# Reading a minibinder interface on TATA-box-binding protein C

Target, TATA-box-binding protein C from Halobacterium salinarum: MTVEIANIVGSGDLGVELDVEPLEADLSTPYSEYDPSNYHGLYVRLEENGPLITVYRSGKYIITGCASMESLHETNEEFLGMLADLGVTEEDTQTGFTVENVVCTAMLDELVSLNALAIGLGLEVTEYEPEQFPGLVYRPEEIGAVLLVFANGKMVITGAKDTETAESAYEYFQSKVQELV

Starting design, a 70-residue minibinder: HKPTRAEIAMKIAQKYAKLAPNMTRKELRKELWEIGLKEEGGDEILATVLWVMIISLIEILIDGGYINDQ

Modelled complex:
């Protein structure tokens, strides 16, 4: 059974303050955007339809829109290499780059009653308020992930720091559902 | 250029990170859900992915202190 990555967010810190306007001018990428009258961050994509890098004067940056851990780390390495080639950072600068969130999709093979799940899983670990969000929000204790489950058995898993945590959350939920049917 | 889902998510997140202190959690999540559903043409799974991306980015922007860099 497959938990599929839909998005990964990572962040790092270059450890130096940046002059963002000259940096945008010096970048040679398919896309960059800096309009400080609108937003103080510099947007960069290294590939036309690739992940988004957002860079700030503080030297902090965010990478989002990656569909794999490999893509996330490759994007980070290419970005840092580009900055080193421009003389903005030293080669091999350590940014403390961390994975902030892994978002996955998954599916059960069956339709589910969200009201029955909320009661069966426990009202203190679930939220089901269809006026706000049509799915069931499930926060299993001791697992670092949140499951957002729809009546058709489709779900989104978020809050994990790695794929293994998202997979564990899915397997735990599936076993709990089996206990309830 | 054509914006990616990541650009859409970040631009929505930067806007709502400034508004979030003046909104309840329920108000914020409902408004973001409606935006995400519109952006994804009514596809609930894609809208949910976008919704949680935006929420995650808002949390990063607030926790990192980026809101008051202006």
């Amino acid at each position: 059974m497959t938990v599929e990555i839909a998005n990964i967010v990572g962040s790092g810190d270059l450890g130096v303050e940046l002059d963002v306007e000259p940096l945008e001018a010096d970048l040679s990428t398919p896309y960059s955007e800096y309009d400080p009258s609108n937003y103080h961050g510099l947007y960069v994509r290294l590939e036309e339809n690739g992940p988004l890098i957002t860079v700030y004067r503080s030297g902090k940056y965010i990478i989002t829109g990656c569909a794999s851990m490999e893509s996330l780390h490759e994007t980070n390495e290419e970005f840092l290499g580009m900055l080193a080639d421009l003389g903005v950072t030293e080669e091999d600068t350590q940014t403390g780059f961390t994975v902030e969130n892994v978002v996955c999709t998954a599916m059960l093979d069956e339709l589910v009653s969200l009201n029955a799940l909320a009661i069966g899983l426990g009202l203190e670990v679930t939220e089901y308020e269809p006026e706000q969000f049509p799915g069931l929000v499930y926060r299993p204790e001791e697992i670092g992930a949140v499951l957002l489950v729809f009546a058709n058995g489709k779900m989104v898993i978020t809050g994990a720091k790695d794929t293994e945590t998202a997979e564990s959350a899915y397997e735990y939920f599936q076993s709990k559902v089996q206990e309830l049917v | 250029h054509k914006p990616t889902r990541a650009e859409i998510a970040m631009k929505i997140a930067q806007k709502y990170a400034k508004l979030a202190p003046n909104m309840t959690r329920k108000e914020l999540r409902k408004e973001l859900w409606e935006i995400g559903l519109k952006e994804e043409g009514g596809d609930e799974i894609l809208a949910t992915v976008l919704w949680v991306m935006i929420i995650s980015l808002i949390e990063i922007l607030i926790d990192g202190g980026y809101i008051n860099d202006q």

The site spans the target's strands and neighboring loops. Binder helix 1 lies near target Y39, Y43 and L52, while helix 2 meets target F133 and P134. Helix 3 crosses the strands from target F150 to I62, and the tail reaches target H40.

All structures and binding outcomes here are computed, not measured. Each variant is compared with its parent, the best design so far, and mutations carry forward only where stated.

## The aromatic loops and the sheet between them

Problem 1. Binder Q14 in helix 1 touches target Y39, and binder W33 in helix 2 rests on target F133 and P134. Is Q14F/W33Y predicted to undermine what the parent does well?

Solution. Yes, it undermines it. Both new rings keep the old partners, so these contacts do not explain the loss, and neither mutation can be blamed alone.

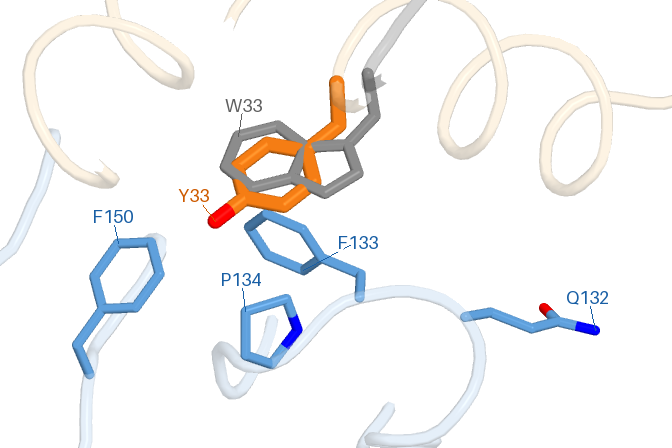
W33Y beside target F133 and P134, with the old side chain gray, the new one orange and target residues blue. Only one of the repeated predictions is pictured each time, with dashes for its possible hydrogen bonds; only those that persist from model to model count as bonds in the text.

Problem 2. Binder W33 lies against target F133 and P134. Predicted gain, loss or no change from W33F alone?

Solution. Gain, and W33F carries forward. The smaller ring touches the same pair, leaving the cause unclear. Elsewhere, binder E44 reaches target P134, and binder D69 hydrogen-bonds to the backbone of target S58.

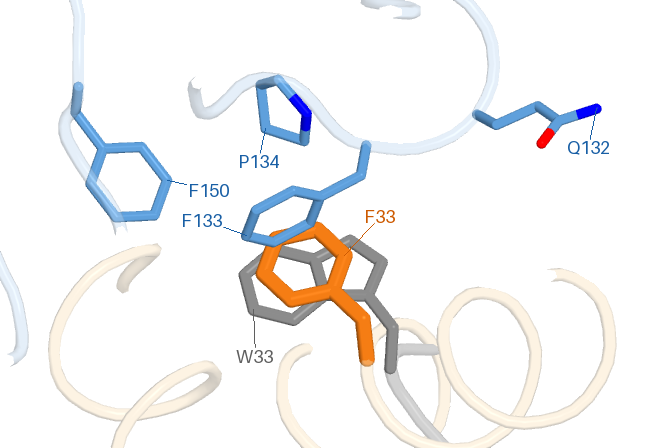
W33F beside target F133 and P134.

Problem 3. Binder T48 in helix 3 contacts target L148, F150 and V156, while I67 in the binder's tail has no steady partner. Quick check on the prediction for T48A/I67E: gain, loss or wash?

Solution. A large gain, and both mutations carry forward. Binder A48 keeps only target F150, and binder E67 hydrogen-bonds to target Y39. Removing a hydroxyl from a nonpolar patch may help, as may making the tail more polar, but the effects cannot be separated.

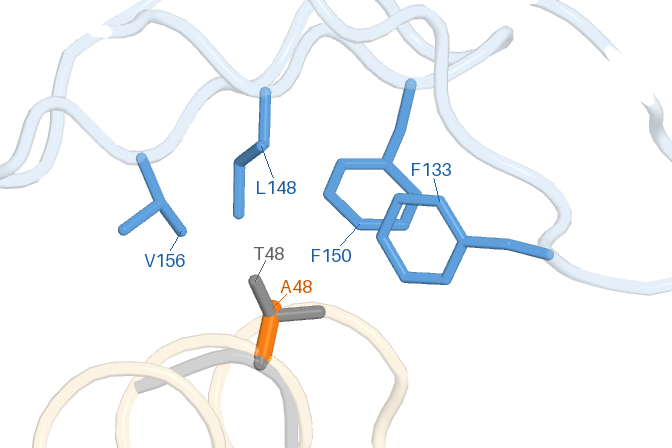
T48A among target F133, L148, F150 and V156.

## Around the target's H40 loop

Problem 4. Binder Q14 now touches target Y39 and hydrogen-bonds to target Y43. With Q14E, would the modelled complex be more or less stable?

Solution. About equally stable. The glutamate hydrogen-bonds to target Y43 and Y56 and to the backbone of target H40 and G41. The cost of stripping water from a charge may cancel the benefit.

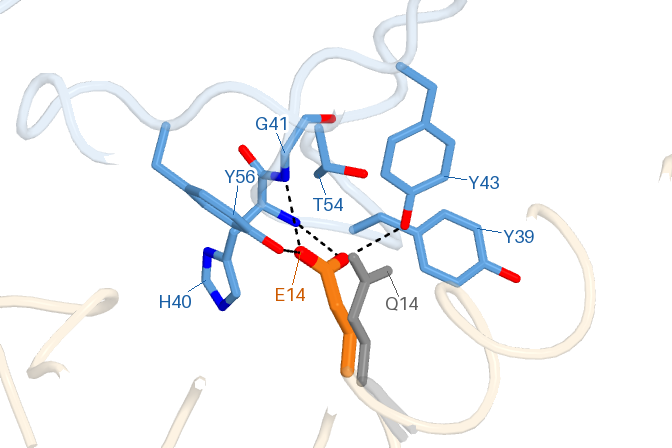
Q14E beside target Y39, H40, G41, Y43 and Y56.

Problem 5. Binder Q14 still meets target Y39 and Y43. Binder Y66 lies on target Y56, K60 and I62, with a backbone hydrogen bond to target H40. Does Q14E/Y66L strengthen predicted binding?

Solution. Yes, slightly, and both mutations carry forward. Binder E14 forms the same hydrogen bonds as in the previous variant, while binder L66 keeps target Y56 and K60. Since Q14E alone changes little, the gain probably comes from leucine or from the pairing.

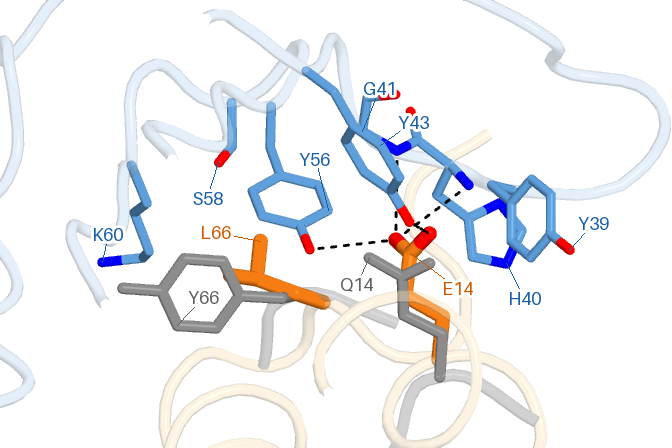
Q14E/Y66L near target H40, Y43, Y56 and K60.

## The sheet and its charged borders

Problem 6. Binder A6 in helix 1 touches target T64, and binder M53 in helix 3 touches target N7. Should A6M/M53E be considered a predicted downgrade from the parent?

Solution. No, essentially a lateral move. Binder M6 adds target L52 and G65, and binder E53 stays on target N7. Losses elsewhere, including the hydrogen bond from binder E14 to target Y43, may offset the added packing.

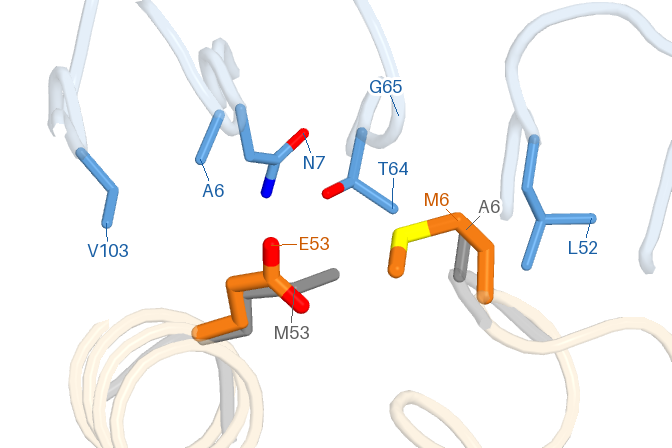
A6M/M53E near target N7, L52, T64 and G65.

Problem 7. Binder K11 in helix 1 forms a salt bridge with target E33 and leans on target Y39 and Y43. Is K11Y expected to undermine the parent's fit?

Solution. No, it keeps pace. Tyrosine retains both aromatic neighbors and hydrogen-bonds to target E33, plausibly standing in for the salt bridge.

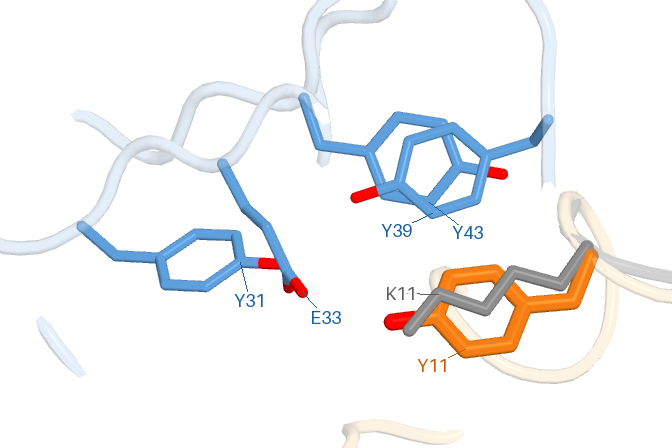
K11Y beside target E33, Y39 and Y43.

Problem 8. Binder R29 in helix 2 pairs with the charge of target E127 and touches target F133. Predicted gain, loss or no change from R29T?

Solution. No change. Threonine keeps target F133 but gives up the salt bridge, which may be worth little where water competes for both charges.

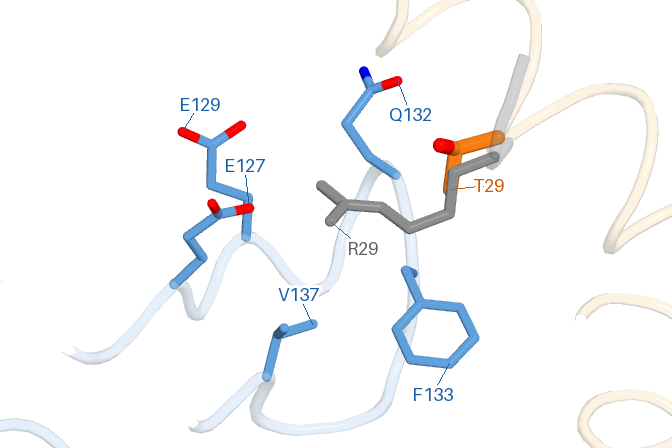
R29T near target E127 and F133.

Problem 9. In helix 1, binder E7 hydrogen-bonds to target Y31 and forms a salt bridge with target R45, close to the like-charged target E33. Binder E14 bonds to target H40, G41, Y43 and Y56. Quick check on E7F/E14M: computed gain, loss or wash?

Solution. Loss. Binder F7 settles on target Y43 and L52, and binder M14 touches only target Y39. Neither side chain replaces the glutamates' hydrogen bonds, which likely hurts, though each mutation's share is unknown.

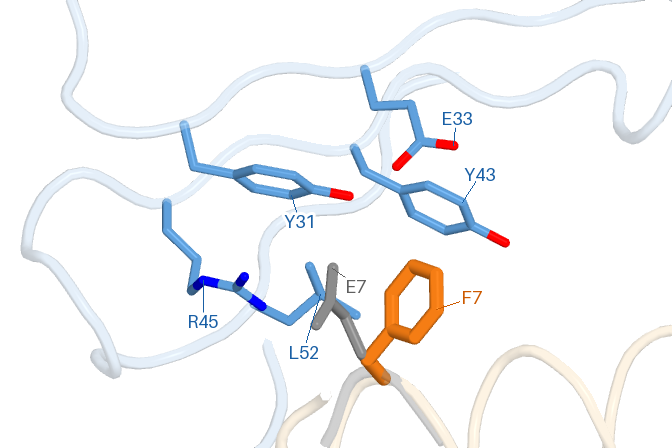
E7F among target Y31, E33, Y43, R45 and L52.

Problem 10. In the tail, binder L66 rests on target Y56 and K60. Would L66M make the modelled complex more or less stable?

Solution. About equally stable. Methionine keeps both partners and also reaches target I62, suggesting that leucine already supplies the useful nonpolar cover.

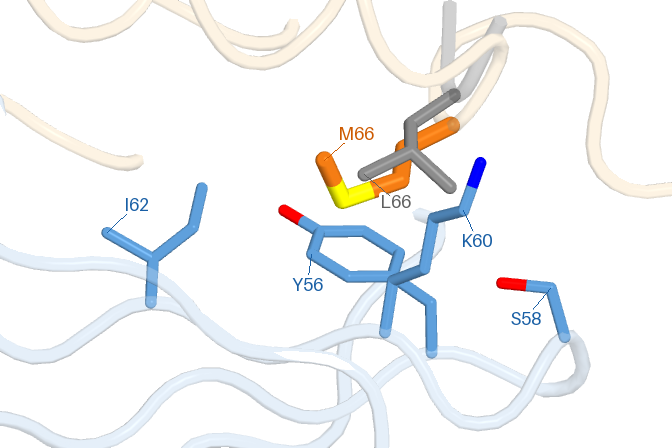
L66M beside target Y56, K60 and I62.

Problem 11. In helix 3, binder V49 contacts target A6 and V156, and binder M53 contacts target N7. Does V49S/M53H strengthen predicted binding?

Solution. No, it stays about the same. Serine only grazes the sheet, while histidine hydrogen-bonds to target N7 and T64. New polar contacts may balance looser packing, or both changes may matter little.

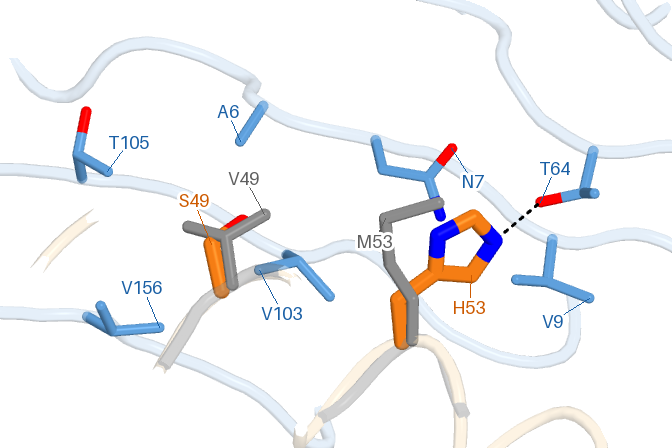
V49S/M53H near target A6, N7, T64 and V156.

Problem 12. Binder R25 in helix 2 sits near another positive charge, target R139. Should R25Q count as a predicted downgrade?

Solution. No, essentially a lateral move. Glutamine removes the like-charge pairing and finds no lasting partner. The repulsion is probably mild, since long side chains can move apart.

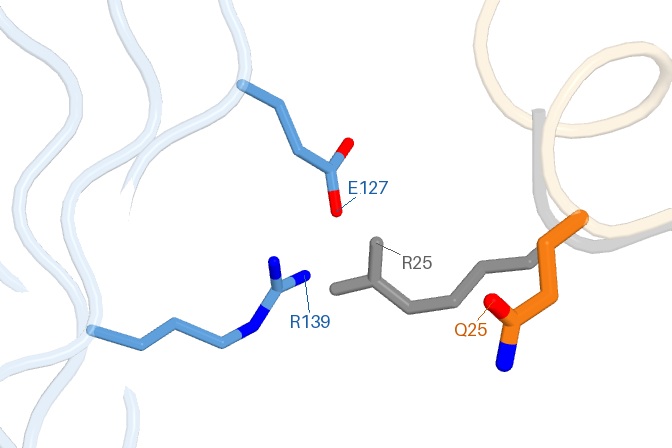
R25Q near target E127 and R139.

## The target's Y56 and F133 patches

Problem 13. Binder L66 lies on target Y56 and K60, and the binder's terminal Q70 touches target H40. Is L66F/Q70N predicted to undermine the parent?

Solution. No, it keeps pace. Phenylalanine adds target Y61 and I62, while the shorter asparagine loses steady contact. This patch appears to accept several hydrophobic shapes.

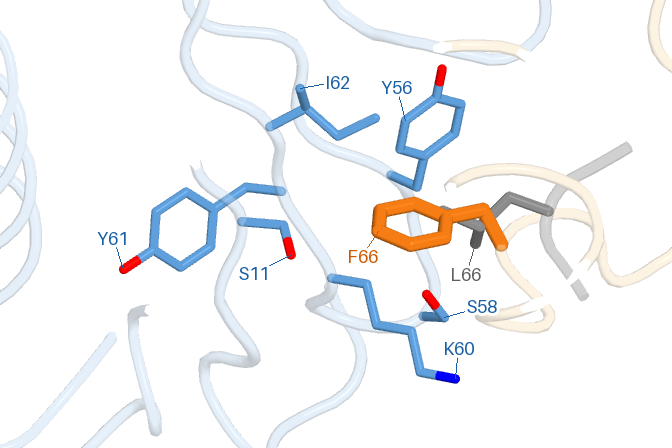
L66F beside target Y56, K60, Y61 and I62.

Problem 14. Binder F33 sits against target F133 and P134. Predicted gain, loss or no change from F33Y?

Solution. No change. The ring keeps both partners, and its hydroxyl makes no bond to the target. This hints that Q14F is the costlier half of Q14F/W33Y, although the parents differ.

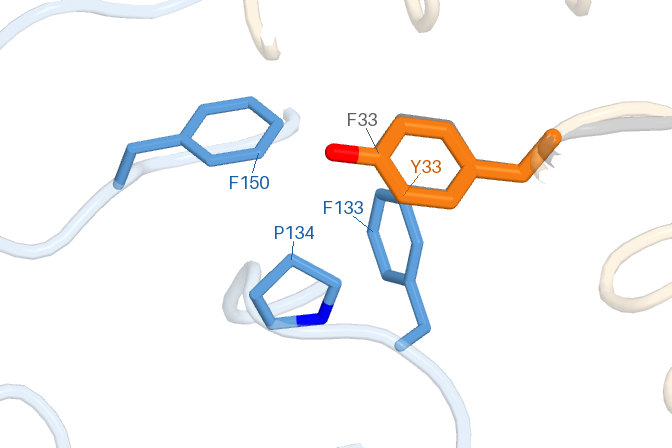
F33Y beside target F133, P134 and F150.

Problem 15. With binder F33 still on target F133 and P134, would restoring tryptophan through F33W make the modelled complex more or less stable?

Solution. About equally stable. Tryptophan meets the same pair. The earlier advantage of phenylalanine does not reappear, so it may depend on the rest of the binder; the contacts do not settle this.

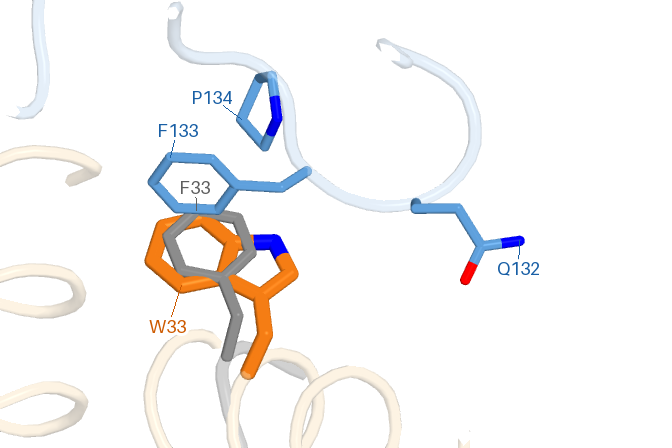
F33W beside target Q132, F133 and P134.

## The surfaces under helices 1 and 3

Problem 16. Binder M10 nestles among target Y43, L52, T54 and I62. Binder E14 hydrogen-bonds to target Y43 and Y56 and the backbone of target H40 and G41. Quick check on M10Y/E14K: predicted gain, loss or wash?

Solution. A large loss. Binder Y10 keeps the old neighbors, adds target T64 and hydrogen-bonds to target T54, while binder K14 retains only target Y39 and Y43. Lysine cannot accept hydrogen bonds as glutamate does, and the rigid tyrosine may crowd the sheet. Either or both could be responsible.

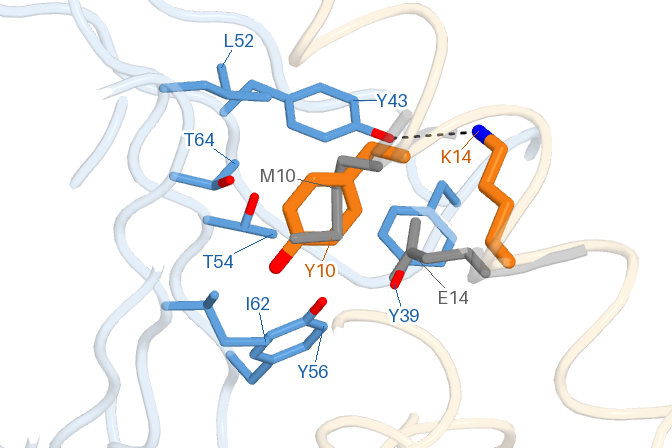
M10Y/E14K near target Y39, Y43, L52, T54 and I62.

Problem 17. Near the end of helix 3, binder L61 touches target Y56, and binder G64 just brushes target K60. Does L61M/G64D strengthen predicted binding?

Solution. No, it stays about the same. Methionine makes only glancing contact, while binder D64 lies against target K60 and gains a backbone hydrogen bond to it. These small changes may cancel.

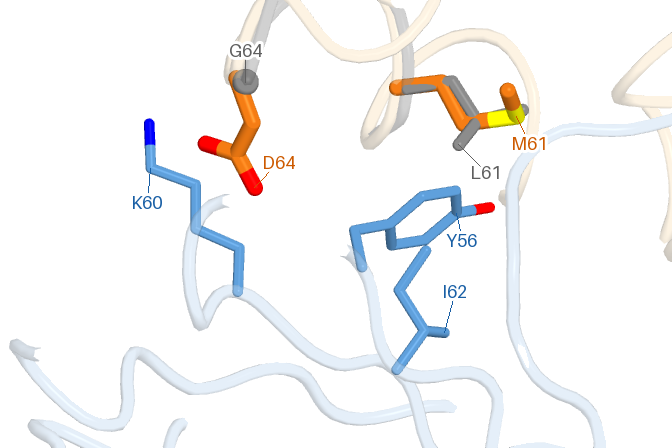
L61M/G64D beside target Y56, K60 and I62.

Problem 18. Midway along helix 3, binder V52 sits on target V103 and T158, and binder L57 on target T64. Should V52Y/L57M be considered a predicted downgrade?

Solution. Yes, a large one. Binder Y52 adds target L148 and V156, and binder M57 adds target I62, but more contact need not mean a better fit. A bulky ring in a valine's space may disturb how the helix sits, though methionine could also contribute.

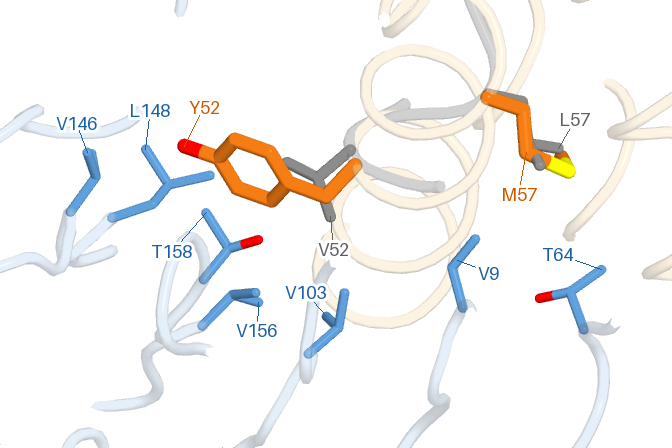
V52Y/L57M among target T64, V103, L148, V156 and T158.

Problem 19. Binder E14 bonds to target H40, G41, Y43 and Y56, and binder M53 rests on target N7. Is E14S/M53Y expected to undermine what the parent does well?

Solution. No, it keeps pace. Serine trades the glutamate's network for a hydrogen bond to target Y39. Tyrosine bonds to target N7, T64 and the G65 backbone, and touches target V9. It may compensate, or the network may be worth little overall, as Q14E alone suggests.

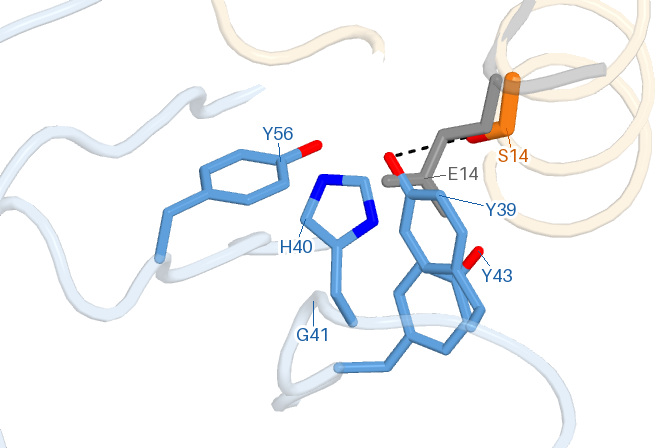
E14S beside target Y39, H40, G41, Y43 and Y56.

## The whole interface

The best design comes from Problem 5 and carries Q14E/W33F/T48A/Y66L/I67E. It is predicted to bind far better than the start, and its interface is modelled with confidence.

Its sequence: HKPTRAEIAMKIAEKYAKLAPNMTRKELRKELFEIGLKEEGGDEILAAVLWVMIISLIEILIDGGLENDQ

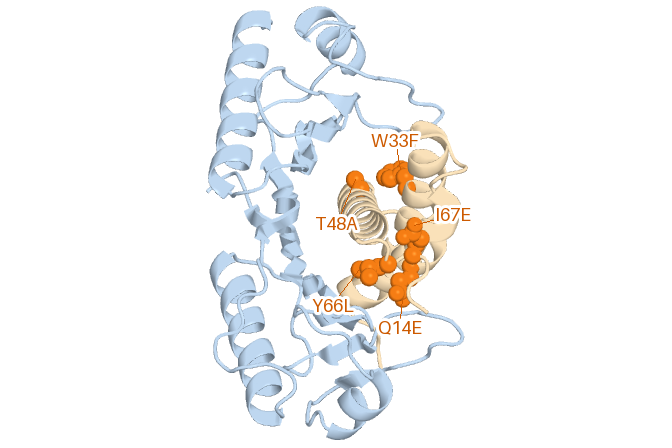
The final complex, with the target pale blue, the binder pale orange and side chains that differ from the start as orange spheres.

The predictions favor a mostly nonpolar face against this target's sheet, built from binder M10, I45, A48, V49, W51, V52, L57 and I60. Several of these are never varied, so their role rests on the modelled structure alone. The largest gain pairs a small side chain at binder position 48 with glutamate at 67, although that glutamate has no steady target contact in the final model.

At the edges, the predictions favor phenylalanine at binder position 33 against target F133 and P134, with tyrosine and tryptophan doing as well in the final design. Binder position 66 accepts leucine, methionine or phenylalanine against target Y56 and K60. Position 14 appears to suit a polar hydrogen-bond acceptor: glutamate, glutamine or, alongside M53Y, serine. Binder positions 11, 25, 29 and 53 tolerate the replacements tried.

The predictions disfavor variants with a hydrophobic or positive side chain at binder position 14, or an aromatic ring at 7, 10 or 52. Each warning comes from a double mutation, so the individual causes remain inferences. Extra contacts alone do not reliably improve predicted binding, and matching size and polarity to each patch appears to matter more.